The starting design was a 74-residue helical minibinder, directed at a RimJ/RimL family protein N-acetyltransferase from Rhodobacterales. Every structure and binding outcome described here was predicted by computer, and none was measured.

Target sequence: MPDAPTLTTDRLTLRAQRVEDFEPFAAMMATDRAVHMGGPFTRKQAWLWFAADSGSWSLTNSGGWTVERRADGAILGQVGCNKPDFFPEFELGWMLYDEHEGQGYAAEAASAARDWAFGPRGLRTLVSYVSPENAPSVRLAERLGATRDEAAARPDPEDLVFRHPHPGGSA

Starting binder: MEDFSDDEIKRRLRPHLGYKEQKELEMQYAALAFFRKLEKQNRGLSPKQQKEFKSLHEDFQEFIEKHGDKAIEN

Backbone model:
Amino acid sequence: MPDAPTLTTDRLTLRAQRVEDFEPFAAMMATDRAVHMGGPFTRKQAWLWFAADSGSWSLTNSGGWTVERRADGAILGQVGCNKPDFFPEFELGWMLYDEHEGQGYAAEAASAARDWAFGPRGLRTLVSYVSPENAPSVRLAERLGATRDEAAARPDPEDLVFRHPHPGGSA
Amino acid sequence: MEDFSDDEIKRRLRPHLGYKEQKELEMQYAALAFFRKLEKQNRGLSPKQQKEFKSLHEDFQEFIEKHGDKAIEN
């Protein structure tokens, strides 16, 4: 049974989620930062999100990672590669905690997860579904080189679809 | 019926649900998988975490009961 593979970057480790990661996650989910996911969330709702990201690894060989800073072990947030049955394509998602914004960590973590998705996981396509009102995530998707795909099917009709460029190109 | 597995109930019910219900069902199913994995690996849950898992499981059962006629029809 697969767990999240461990990925490393210059500053980060992306690793399997542990129950000890829940408390910082729940604290973030209770803030306005979670508004674009439908939050702020109660502790029970945070458990649903946290456990689902981890449980997905058993179901789809994809799911969430905890983003850990290598220098001091700080838990910075989460990234995920998600494919619930009703999604048309695999999705790359991210959520970094407020106190760690502005350091480029989200882009670094998302890039690593994307490299895994296209490389070892072997995905042919990868998108991010982003609320148009979530300006920071729109900017991050653009910084990652993803482009709008207005025709793509999406689970929430109000979301934008950002298509990540496959490293093999249009071939 | 009471003999349908959670996976079988999910599969039968999903086509009859709107977007928000499908999202809720998928998240509940994946979250329960996480807790079952912890139990299988003998990674003990604290008493507080066990109550939280029980509460999520009850929500799933309530969701299934609320929409259960749709699953039986298929």

The binder's second helix lay across a largely nonpolar target surface. Its M27, Q28, A30, A31, F34 and F35 covered the target's helical stretch from W47 to S54, while Y29 and A33 met target L59. Binder Y19, Q22, K23 and E26 gathered around target F86, in a loop whose D85 was approached by K10 and R14 of the first helix. The third helix rested against target W47 and offered acidic side chains to target R43 and K44. All substitutions below were made in the binder.

## Mutant 1: position 52

E52R was predicted to be severely damaging. The glutamate, in the third helix, had formed a salt bridge with target R43 and had both packed against and hydrogen-bonded to target W47. Arginine replaced an attractive charge with a like one, a plausible liability in this background, and no reliable pose emerged.

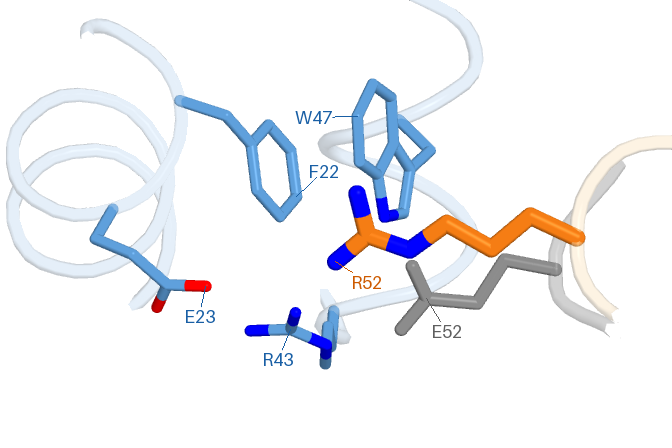
E52R laid onto the parent's pose near target F22, E23, R43 and W47, with the old side chain gray, the new one orange and target residues blue. Only one of the repeated predictions is pictured each time, with dashes for its possible hydrogen bonds; only those that persist from model to model count as bonds in the text.

## Mutant 2: position 34

With F34S, the modelled interaction became much weaker. The phenylalanine had projected from the second helix onto target A51 and S54. The mutant could not be placed with confidence, but a small, polar serine would probably leave that surface uncovered.

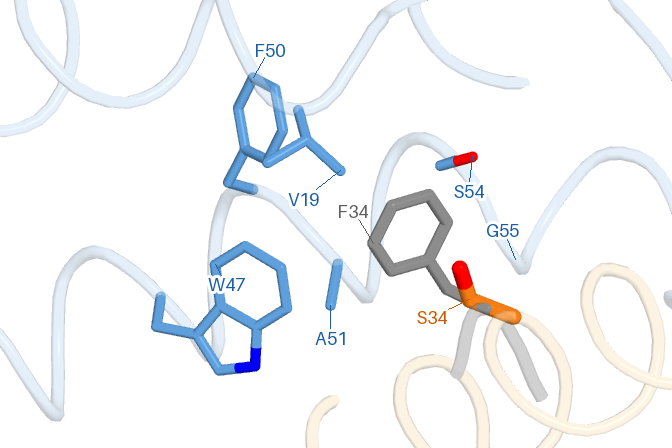
F34S beside target V19, W47, F50, A51, S54 and G55.

## Mutant 3: position 14

R14F reduced predicted binding. The arginine, in the first helix, had lain against target D85. Phenylalanine offers a carboxylate neither positive charge nor a hydrogen-bond donor, which may explain the loss, although the mutant's pose was uncertain.

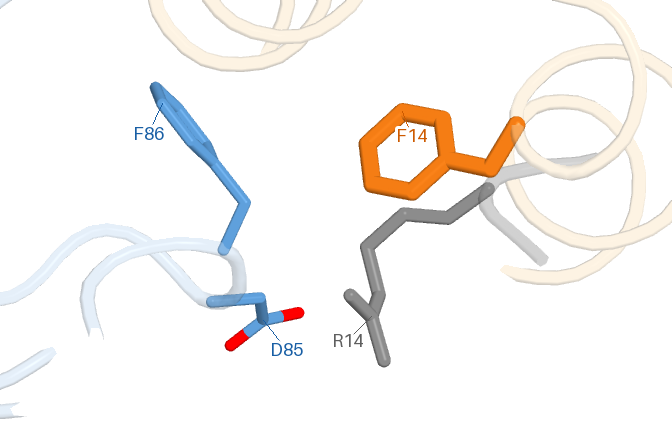
R14F beside target D85 and F86.

## Mutant 4: position 31

Predicted binding fell sharply with A31K, and no convincing complex was found. The alanine had fitted against target A51 and A52. Such close, nonpolar contact between helices presumably accommodated a long, charged side chain poorly.

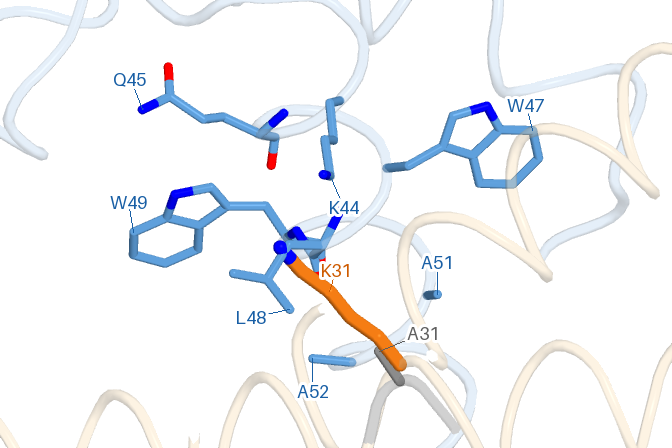
A31K laid onto the parent's pose, near target W47, L48, A51 and A52.

## Mutant 5: positions 33 and 52

A33I/E52Q was predicted to be highly damaging. Isoleucine added branched bulk where alanine had touched target L59, and glutamine removed the charge that had paired with target R43. With both changed and no dependable pose, the blame could not be apportioned.

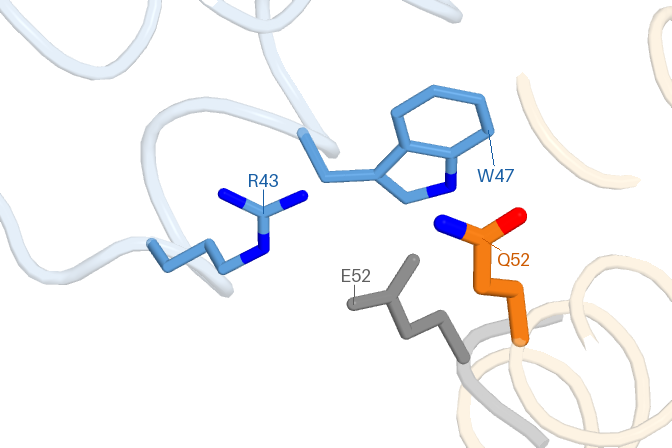
E52Q beside target R43 and W47.

## Mutant 6: position 33

A33G greatly weakened the modelled interaction, leaving the binder's placement unresolved. Glycine removed the methyl group that had met target L59, and it also tends to destabilize helices. Either effect could have mattered.

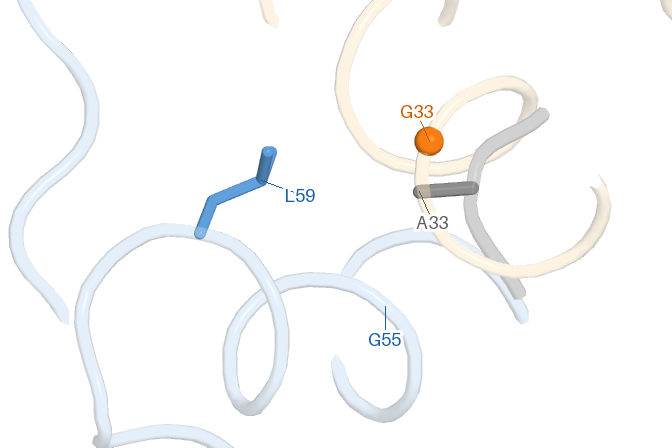
A33G beside target G55 and L59.

## Mutant 7: positions 22 and 59

For Q22M/D59T, predicted binding was reduced. Binder Q22 had rested on target F86, and D59 had formed a salt bridge with target K44. Methionine can suit an aromatic neighbor, whereas threonine cannot keep an ion pair. The latter was thus the likelier cause, though neither was tested alone and the pose was unreliable.

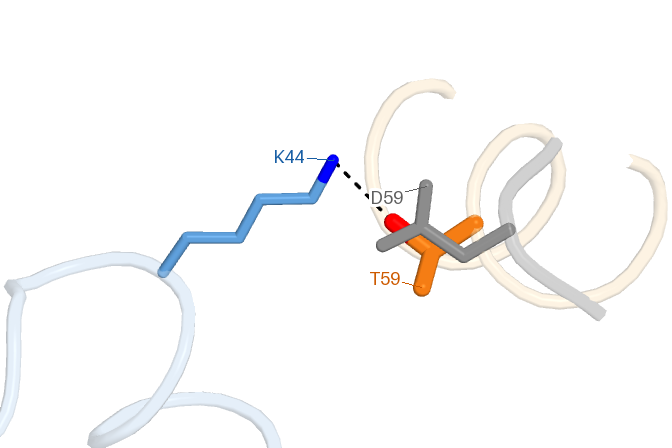
D59T beside target K44.

## Mutant 8: positions 28 and 55

The Q28I/S55D mutant had a weaker modelled interaction. Binder Q28 had leaned on target L48, and S55 had hydrogen-bonded to target K44. Isoleucine beside leucine and aspartate beside lysine both appear chemically reasonable, so the old contacts did not explain the result, and no trustworthy new ones were available.

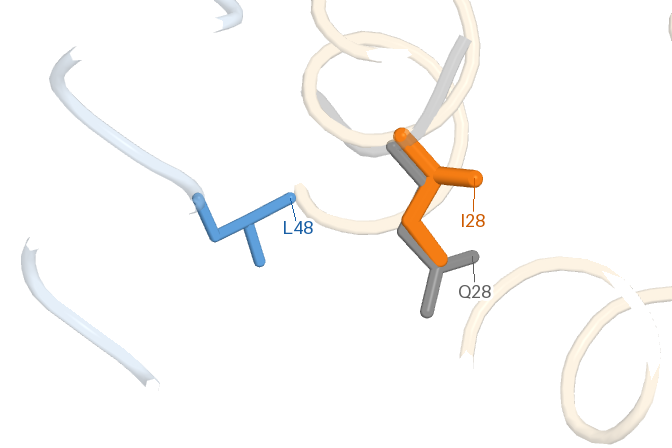
Q28I beside target L48.

## Mutant 9: positions 34 and 41

F34W/Q41E was predicted to be strongly advantageous. Tryptophan kept phenylalanine's contacts with target A51 and S54 and extended to V19, W47, F50 and G55. Position 41 made no lasting target contact before or after. Elsewhere, binder F53 came against target W47, while binder K23, Y29 and A31 lost touch with target F86, L59 and A52, respectively.

The larger ring probably supplied the gain by covering more nonpolar surface, consistent with the serine result, although it was not tested alone. This mutant became the parent sequence.

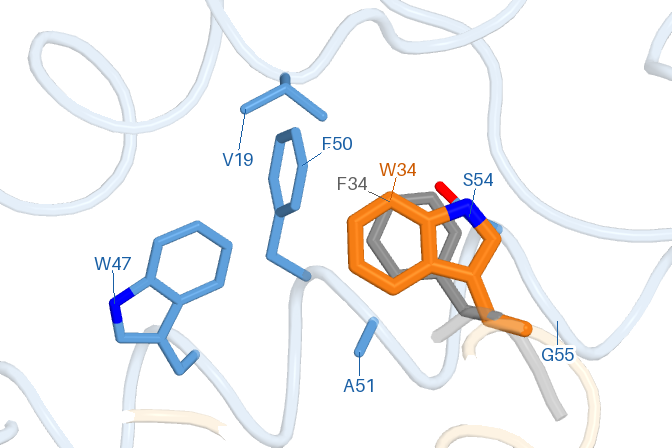
F34W beside target V19, W47, F50, A51, S54 and G55.

## Mutant 10: positions 12, 49, 52 and 56

R12F/Q49T/E52R/L56V improved predicted binding. Threonine 49 kept the glutamine's contact with target W47 and added V19. Arginine 52 gave up the salt bridge and hydrogen bond but lay against target F22 and W47, despite the like charge of target R43. Valine 56 only grazed target W47 and L48, where leucine had packed, and position 12 stayed clear of the target.

Binder K23 and Y29 recovered their lost contacts, while the R14 salt bridge to target D85 and the S55 hydrogen bond to target K44 disappeared. Binder E41 drew near the similarly charged target D3.

E52R had been damaging alone, so its effect apparently depended on its surroundings, or the other substitutions outweighed it. All four were carried into the new parent sequence.

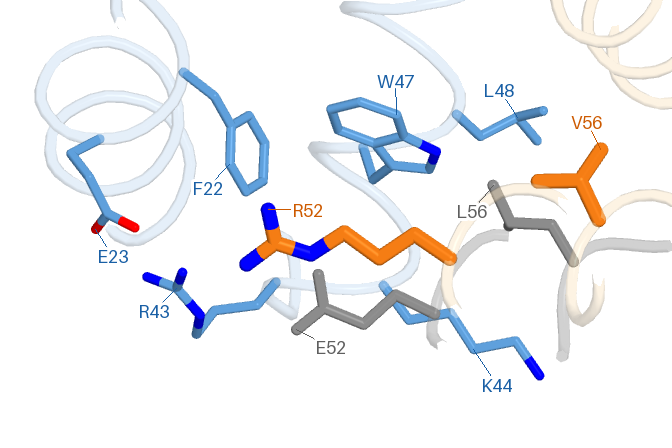
E52R and L56V beside target F22, E23, R43, K44, W47 and L48.

## Mutant 11: positions 11, 26, 41 and 55

R11H/E26I/E41A/S55A markedly reduced predicted binding, and no clear pose remained. Binder E26 had packed along target P84, D85 and F86 and hydrogen-bonded to the D85 backbone, which an isoleucine side chain cannot do. That loss was a plausible but unisolated cause: R11 had no steady contact, E41 had merely neighbored target D3, and S55 had only brushed target K44.

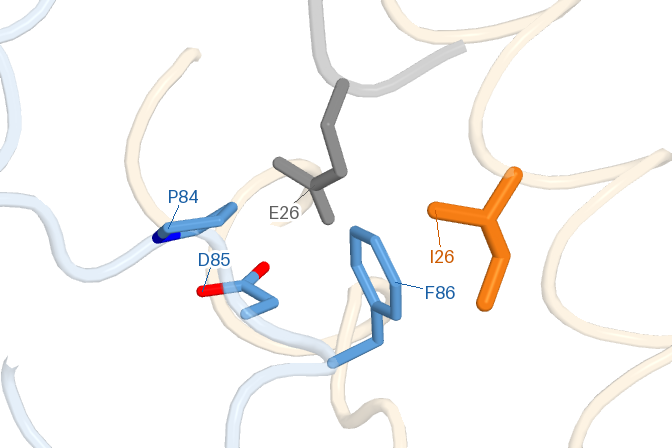
E26I laid onto the parent's pose, near target P84, D85 and F86.

## Mutant 12: positions 10, 23, 31 and 52

The modelled interaction weakened with K10N/K23R/A31M/R52I. Asparagine 10 lost lysine's salt bridge to target D85, and isoleucine 52 kept target W47 but lost F22. Arginine 23 preserved contact with target W49 and F86, while methionine 31 added target L48 to A51. Binder Y29 left target L59. New polar links to target M1, D3 and K44 apparently did not offset the losses.

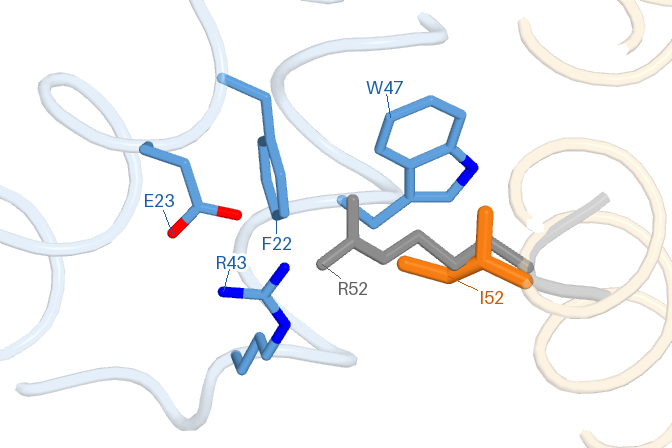
R52I beside target F22, E23, R43 and W47.

## Mutant 13: position 38

L38F was predicted to be very damaging. Neither side chain made steady contact with the target, and the only loss was binder K37's contact with target M1, which hardly explained so large an effect. The ring may have disturbed packing within the binder.

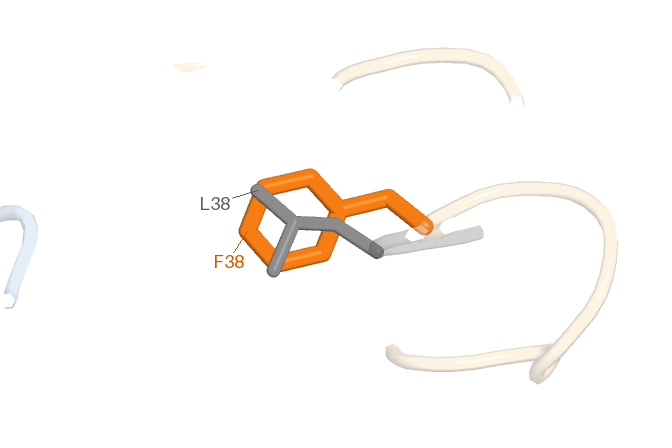
L38F, with no target residue close enough to be drawn.

## Mutant 14: positions 26, 27, 29 and 52

With E26V/M27D/Y29K/R52Y, predicted binding dropped steeply and the pose became uncertain. Valine 26 could not keep the hydrogen bond to target D85. Charges replaced binder M27, which had covered target L48, W49 and A52, and Y29, which had met target L59. Tyrosine replaced the arginine lying on target F22 and W47. Aspartate at position 27 seemed especially ill suited to its nonpolar neighbors, but no single cause was established.

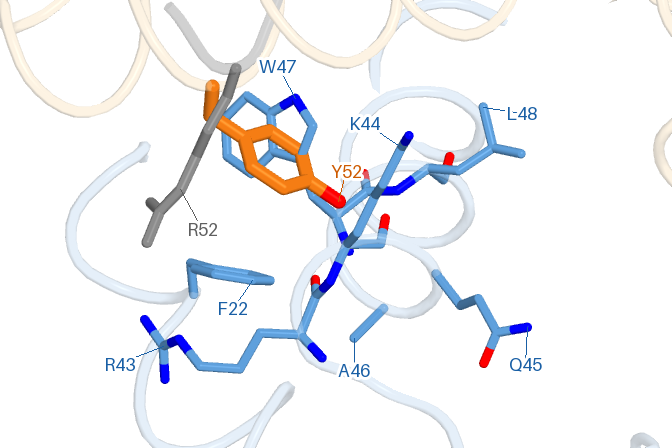
R52Y laid onto the parent's pose, near target F22, R43 and W47.

## Mutant 15: position 29

Y29I strengthened the modelled interaction and was retained. Tyrosine had packed against target L59, whereas isoleucine made only glancing contact. Direct contacts therefore did not account for the gain.

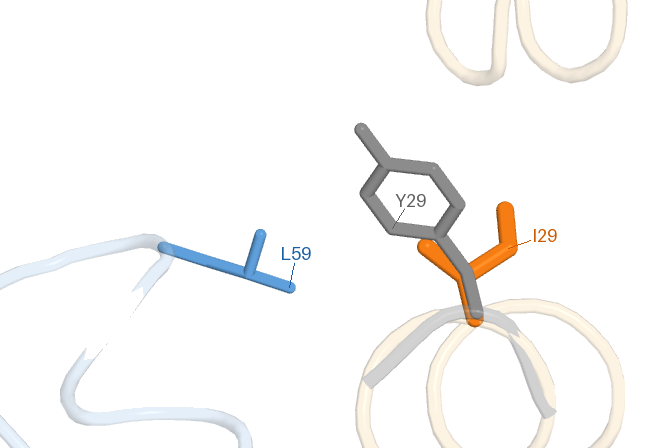
Y29I beside target L59.

## The resulting design

The best design was mutant 15, carrying R12F/Y29I/F34W/Q41E/Q49T/E52R/L56V: MEDFSDDEIKRFLRPHLGYKEQKELEMQIAALAWFRKLEKENRGLSPKTQKRFKSVHEDFQEFIEKHGDKAIEN

Its predicted binding was much improved over the start, and its interface was modelled with confidence. In this complex, binder R52 also formed a salt bridge with target E23, and R14 again paired with target D85.

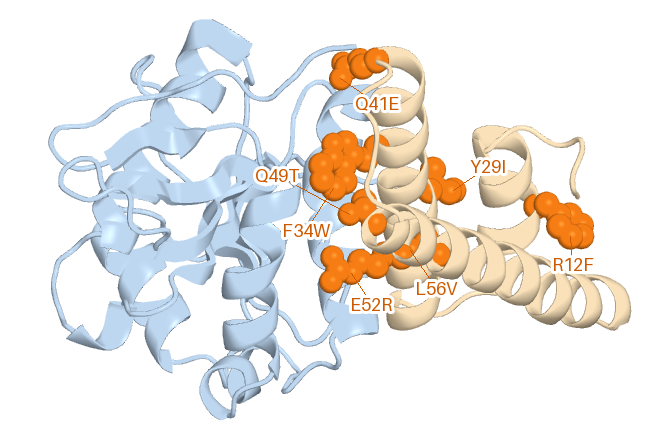
The final complex, with the target pale blue, the binder pale orange and side chains that differ from the start as orange spheres.

## What the predictions favored

The predictions favored a large aromatic residue at binder position 34, with tryptophan spanning target V19, W47 and neighboring helical residues. Around it, the best design kept nonpolar M27 and alanines at 30, 31 and 33 against target L48, W49, A51, A52 and L59. Isoleucine was preferred to tyrosine at 29, and leucine to phenylalanine at 38.

At the target's D85–F86 loop, the favored pattern was positive charge at binder positions 10 and 14, with a hydrogen-bonding glutamate at 26. On the third helix, T49, R52 and F53 surrounded target W47, and D59 paired with target K44. Much of this rested on combined substitutions, and R52 was favored only in the remodelled background.

The changes to avoid were a small polar residue at 34, glycine at 33, lysine at 31 and phenylalanine at 14 or 38. Less directly, the predictions also argued against a charge at 27 and against removing the polar partners of target D85 and K44.